The target was a DUF3892 domain-containing protein from Chloroflexota.

Target sequence: MAKKFDGVIEAVRYKNGQITIVRAFERRGATFSDRVLLDRKEFLERLKKGQRYVIGKRTELLASTFEVQEKSVQVLEQNGGEIISTRPDADHDELEQAPVF

Starting binder sequence: SSNEAIARKLFKTEEERQIFYKFLDLKLLYDFIVRQVKRGEKLDEDDINMIRNNIKNLKELLKEMKEKKFPKKKYIKEVEEAIEYLEKVIN

All structures and outcomes described here were predicted by computation, and none was measured in an experiment.

## Variant 1: N3A

N3A left predicted binding about the same. In helix 1 of the binder, N3 had rested against target D34, which the shorter alanine hardly reached. That contact appeared dispensable, and the starting design remained the incumbent.

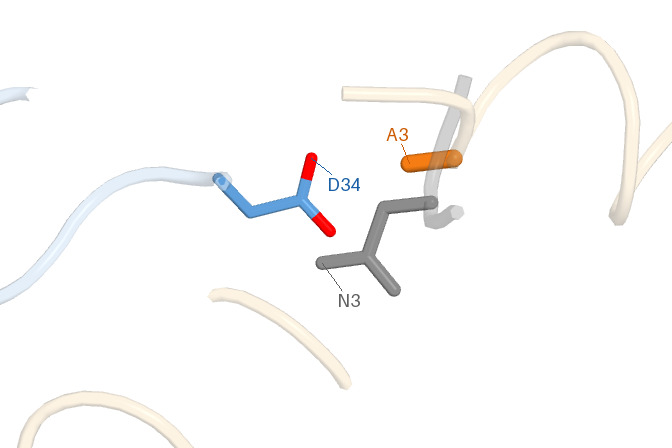
N3A beside target D34, with the old side chain in gray, the new one in orange and the target in blue. Dashes in these pictures mark polar contacts in a single prediction; some don't hold up in repeat predictions, and the text doesn't count them.

## Variant 2: M50Y/N54L

M50Y/N54L scored above the starting design and became the incumbent. In helix 3, M50 had only grazed target R13, whereas the tyrosine packed against it. Position 54, in the same helix, had no stable target contact as either residue. An aromatic ring offers a broad surface to an arginine, which may explain the gain, although the leucine could also have helped by favoring the helix.

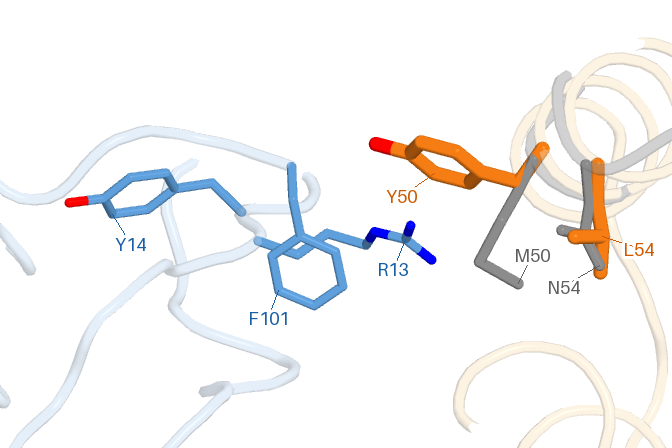
M50Y/N54L with target R13, Y14 and F101.

## Variant 3: F32R/Y50Q

Predicted affinity fell sharply with F32R/Y50Q, and the pair was discarded. Binder F32, in helix 2, had lain against target I21, L37 and D39, and binder Y50 against target R13. The variant could not be placed reliably on the target. Putting a charge on a largely hydrophobic patch was a plausible cause, but both rings were removed together.

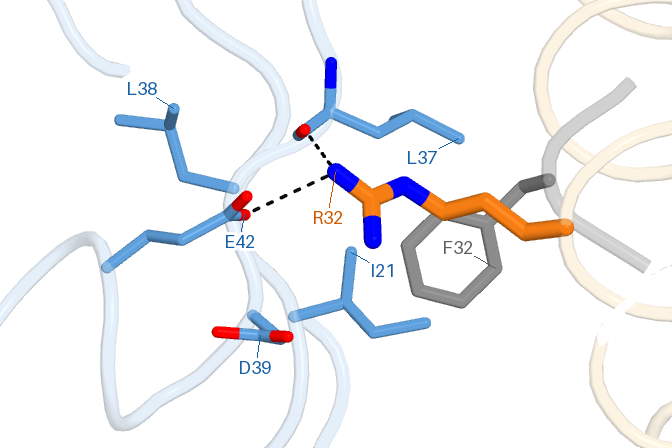
F32R with target I21, L37, L38, D39 and E42.

## Variant 4: R39A/Y50S

R39A/Y50S scored below the incumbent. Alanine removed the marginal contact of binder R39, in helix 2, with target D39, while serine replaced the tyrosine's packing on target R13 with a hydrogen bond. Elsewhere, binder E4 gained a salt bridge to target R58, and binder S1 and S2 lost backbone hydrogen bonds. A small polar group may have been a poor substitute for the ring, though neither mutation was tried alone.

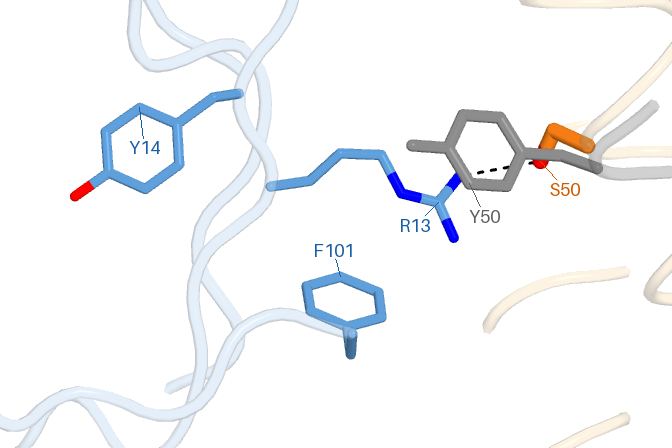
Y50S with target R13, Y14 and F101.

## Variant 5: D46E/N57R

Predicted binding was stronger with D46E/N57R, and both helix 3 mutations were carried forward. D46 had scarcely reached target K15, but glutamate, longer by one methylene, lay against it. Position 57 made no lasting target contact before or after. Extending an acidic side chain toward the lysine was a likely benefit, although an indirect contribution from N57R could not be excluded.

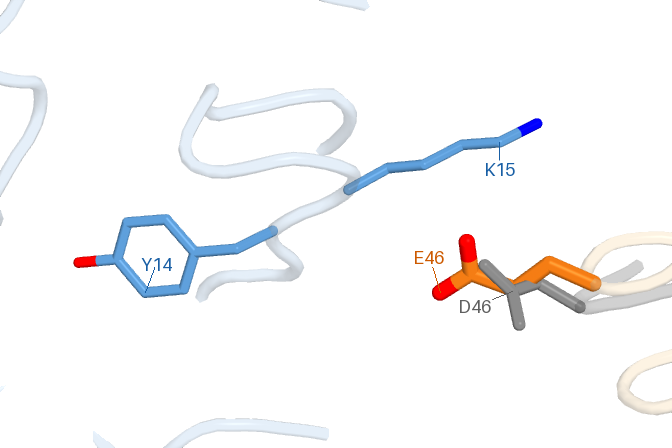
D46E near target Y14 and K15.

## Variant 6: E4L/L29A

E4L/L29A was expected to be a much weaker binder and was not kept. In helix 1, E4 had packed against target L61 and L62 while lying near the like charge of target D34. In helix 2, L29 had lightly touched target L37 and F101. No dependable binding mode emerged for the variant, so new contacts could not be assessed. Any relief of charge repulsion was evidently outweighed.

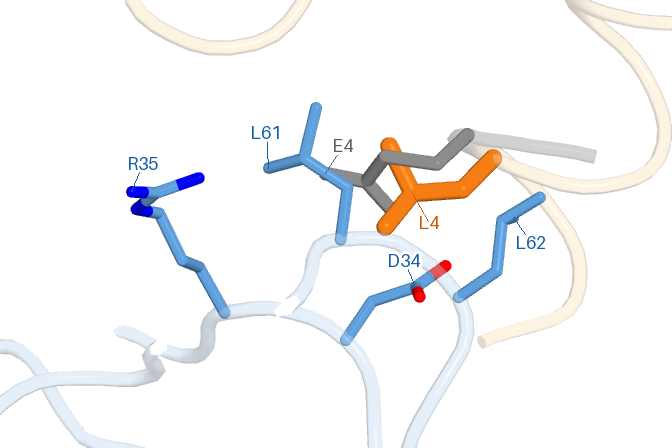
E4L with target D34, R35, L61 and L62.

## Variant 7: S2K/R8D

With S2K/R8D, both in helix 1, predicted affinity fell and the incumbent stood. Lysine kept the backbone hydrogen bond from position 2 to target D34 but lost the one made by the serine side chain. Binder R8 had leaned on target L62, which aspartate only brushed, and binder E4 gained a salt bridge to target R58. The loss may have reflected the removal of arginine's long aliphatic stem, a suitable partner for leucine.

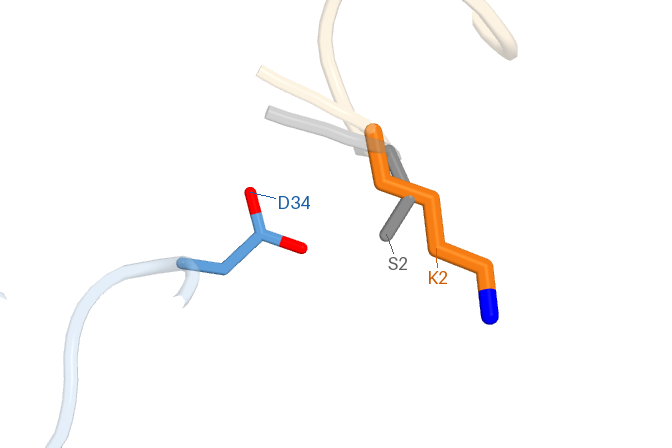
S2K beside target D34.

## Variant 8: R8Q/D47S

R8Q/D47S scored far below the incumbent. Glutamine gave up the packing on target L62 for a glancing contact with target L61, and serine abolished the salt bridge from D47, in helix 3, to target K15. Several hydrogen bonds at the binder's N terminus also disappeared, while binder S2, A5 and Q36 found new contacts. Both mutations removed an interaction, so either could have contributed.

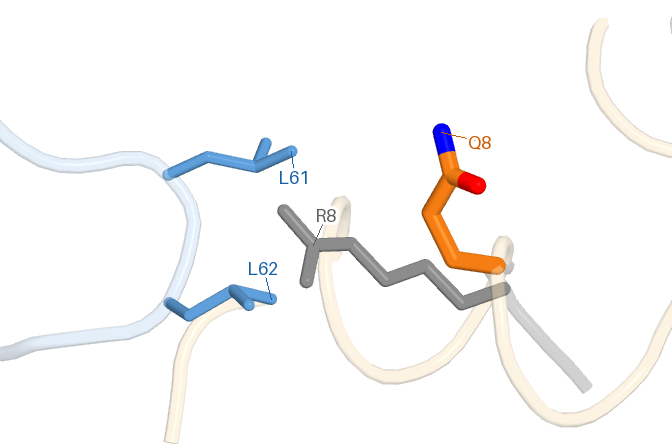
R8Q with target L61 and L62.

## Variant 9: L28E/F32W

Predicted binding was far weaker for L28E/F32W, which was rejected. These helix 2 residues had covered adjoining parts of the target, L28 meeting R23, R35, V36 and L37, and F32 meeting I21, L37 and D39. The variant yielded no trustworthy model of the complex. Despite the nearby arginines, glutamate may have been too polar for a packed site, or tryptophan too bulky for its own.

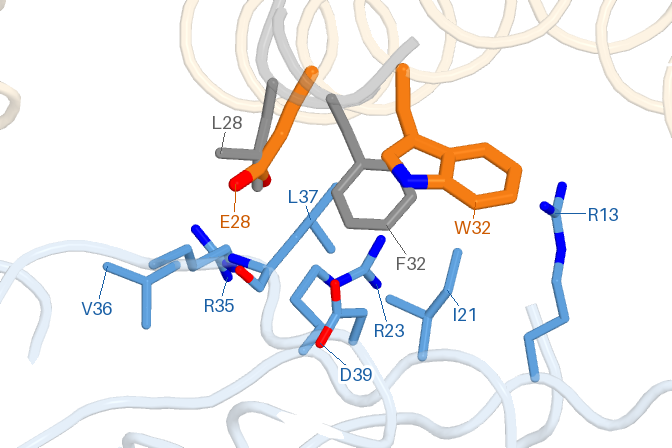
L28E/F32W with target R13, I21, R23, R35, V36, L37 and D39.

## Variant 10: A82S

A82S scored level with the incumbent and was not adopted. Neither residue at this helix 4 position engaged the target consistently. Binder E46 lost its packing against target K15 without evident cost, suggesting that this particular contact was not essential.

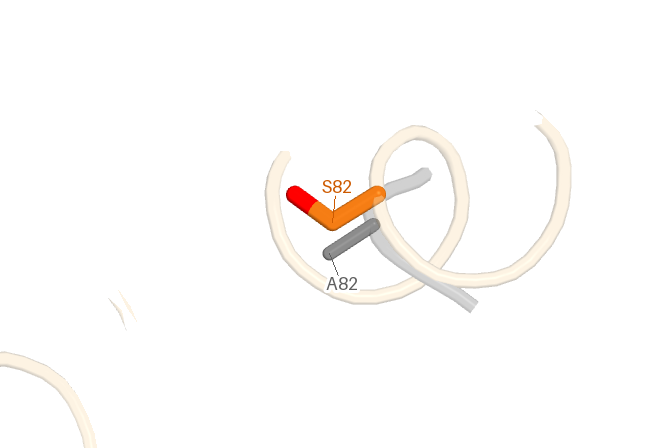
A82S, with no target residue near enough to be shown.

## Variant 11: A5S/L29K

A5S/L29K caused a large fall in predicted affinity and was dropped. Position 5, in helix 1, skimmed target L62 as either residue. Lysine at 29 kept a faint contact with target L37 but none with target F101. In helix 3, the salt bridge to target K15 passed from binder D47 to E46, and binder Y50 no longer packed against target R13. A charge beside hydrophobic target residues may have shifted the interface, although A5S was not excluded as a cause.

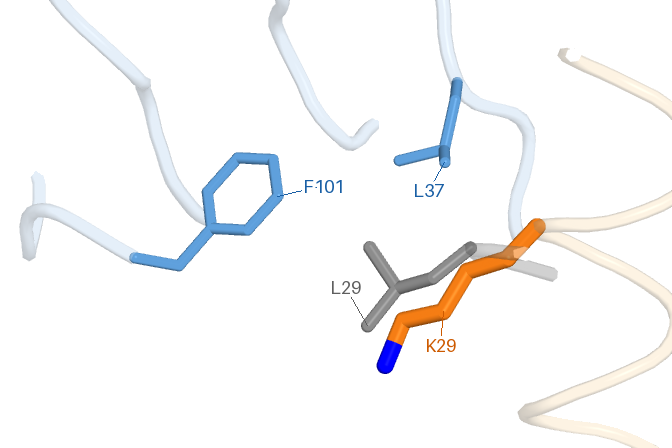
L29K with target L37 and F101.

## Variant 12: Y21R

Predicted affinity rose with Y21R, which joined the incumbent. Tyrosine and arginine at this helix 2 position both made only slight contact with target L61. The gain belonged to this single mutation, but the contacts did not explain it.

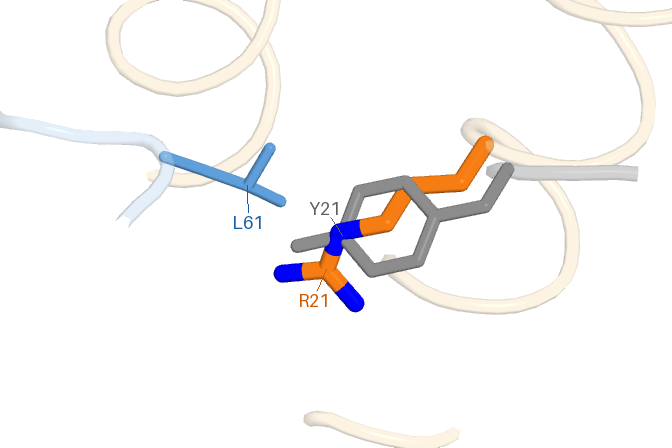
Y21R near target L61.

## Variant 13: D47Q

D47Q was expected to be a weaker binder, so the aspartate was retained. Its salt bridge to target K15 vanished, and glutamine found no stable partner. Binder D44 also lost its bridge to that lysine, packing along helix 2 was rearranged, and binder R35 paired with target E42. This single mutation suggested that the negative charge at 47 helped hold the binder's acidic cluster against target K15.

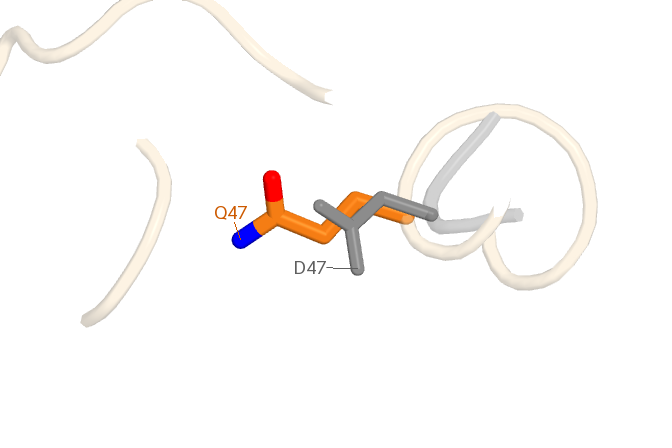
D47Q, with the previous binder overlaid on the new pose and no target residue close enough to be drawn.

## Variant 14: A5M/F32N

A5M/F32N scored below the incumbent. Methionine, like alanine, made minimal contact with target L62. Asparagine at 32 still met target L37 but lost the ring's contacts with target I21 and D39. Binder Y50 gained a hydrogen bond to target R13, and binder S2 lost its backbone bond to target D34. Reduced coverage of the hydrophobic patch was the most direct explanation, though it was not isolated.

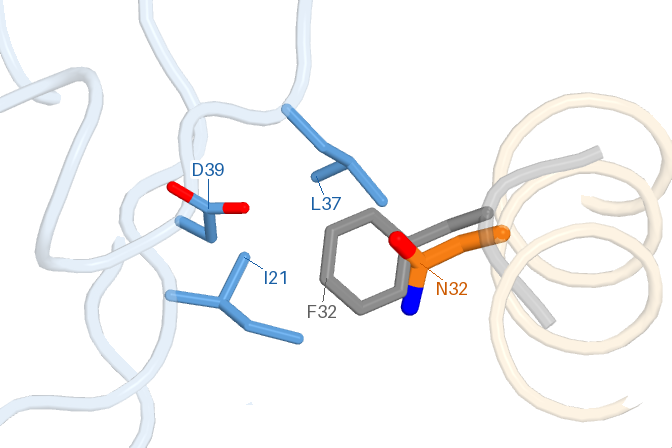
F32N with target I21, L37 and D39.

## Variant 15: E4V/R8Y

For E4V/R8Y, predicted binding was much weaker, and neither mutation was kept. Valine preserved the packing of position 4 against target L61 and L62, whereas tyrosine failed to maintain the contact of R8 with L62. New salt bridges from binder R35 and R39 to target E42, and a hydrogen bond from binder N3 to target D34, did not compensate. Loss of R8 may have been responsible, but valine's low helix propensity offered another explanation.

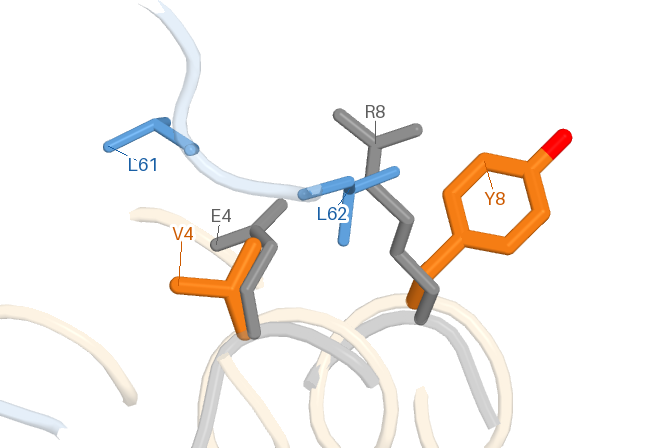
E4V/R8Y with target L61 and L62.

## Variant 16: S2D

S2D made no appreciable difference to predicted affinity, and the serine stayed. The backbone hydrogen bond to target D34 survived, while the side-chain bond gave way to a close approach of like charges. Binder L28 also picked up a contact with target V36. Tolerance of this unfavorable charge pairing implied that the side chain at position 2 mattered little.

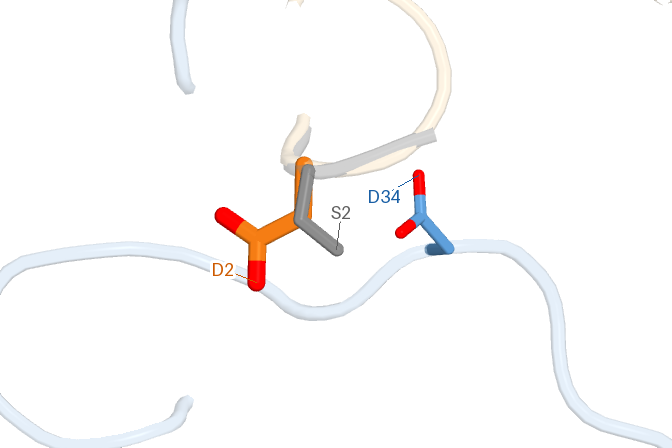
S2D beside target D34.

## Variant 17: F32L

F32L scored far below the incumbent. Leucine still packed against target I21 and L37 but no longer reached target D39. With no second mutation involved, the result indicated that hydrophobicity alone was insufficient here, and that the size and flat shape of the phenyl ring probably mattered.

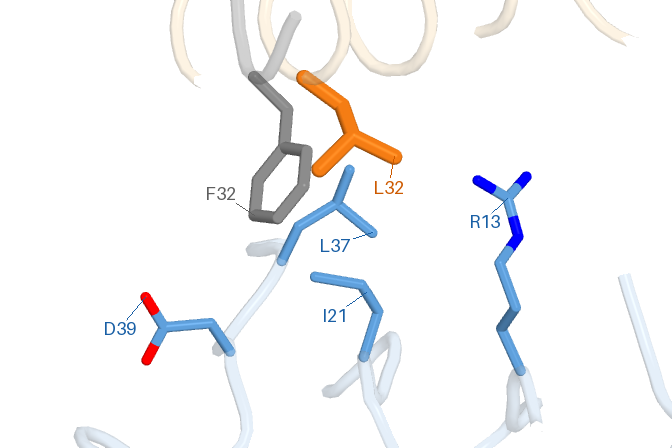
F32L with target R13, I21, L37 and D39.

## Variant 18: S1R

Predicted binding was essentially unchanged by S1R, which was not carried forward. The terminal serine had packed against and hydrogen-bonded to target D34, and its backbone had bonded to that of target L61. Arginine held no persistent contact, and binder S2 also lost its bonds to D34, while binder N3 gained one. The polar network at the binder's tip therefore seemed replaceable.

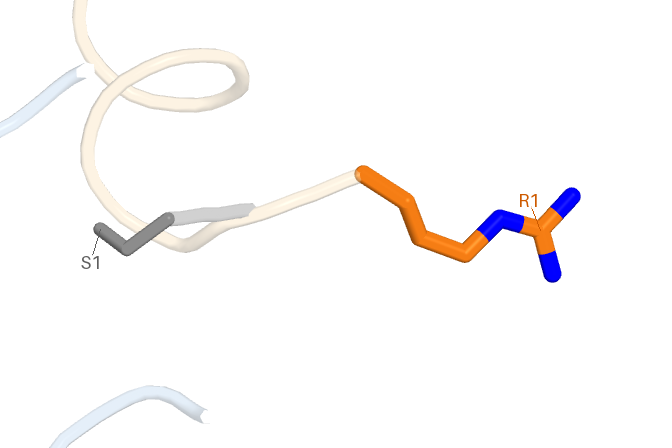
S1R, with the previous binder overlaid on the new pose and no target residue within drawing range.

## Final design

The best design carried Y21R/D46E/M50Y/N54L/N57R. It was expected to be a much stronger binder than the starting design, and its interface was modelled with confidence.

Final binder sequence: SSNEAIARKLFKTEEERQIFRKFLDLKLLYDFIVRQVKRGEKLDEEDINYIRNLIKRLKELLKEMKEKKFPKKKYIKEVEEAIEYLEKVIN

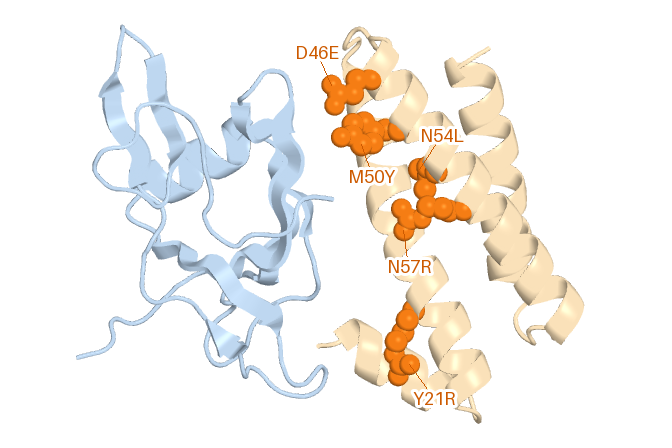
The final complex, with the target in pale blue, the binder in pale orange and the side chains that differ from the start as orange spheres.

## What the predictions favored

The predictions favored a hydrophobic face on binder helix 2 set against the target's strands. Phenylalanine at 32, covering target I21, L37 and D39, was the clearest preference: leucine alone was very costly, and every paired variant that replaced it also scored lower. Beside it, binder L28 met target R23, R35 and L37, and binder L29 met target F101. Charged residues at either position, or alanine at 29, accompanied large losses, though always alongside a second mutation.

Around this patch, the predictions favored acidic binder residues at 44, 46 and 47 facing target K15, with the firmest evidence for D47, and tyrosine at 50 against target R13. Binder R39 added a salt bridge to target D39. In helix 1, the long side chains of E4 and R8 lay on the target loop bearing L61 and L62, and every variant that changed them scored lower, although none did so with a single mutation. Arginine was preferred to tyrosine at binder position 21 for reasons that remained unclear.

Binder positions 1 to 3 tolerated single substitutions despite their hydrogen bonds to target D34. On these predictions, the changes to avoid were reshaping F32, putting charge into the hydrophobic face, neutralizing D47 and, less certainly, replacing E4, R8 or Y50.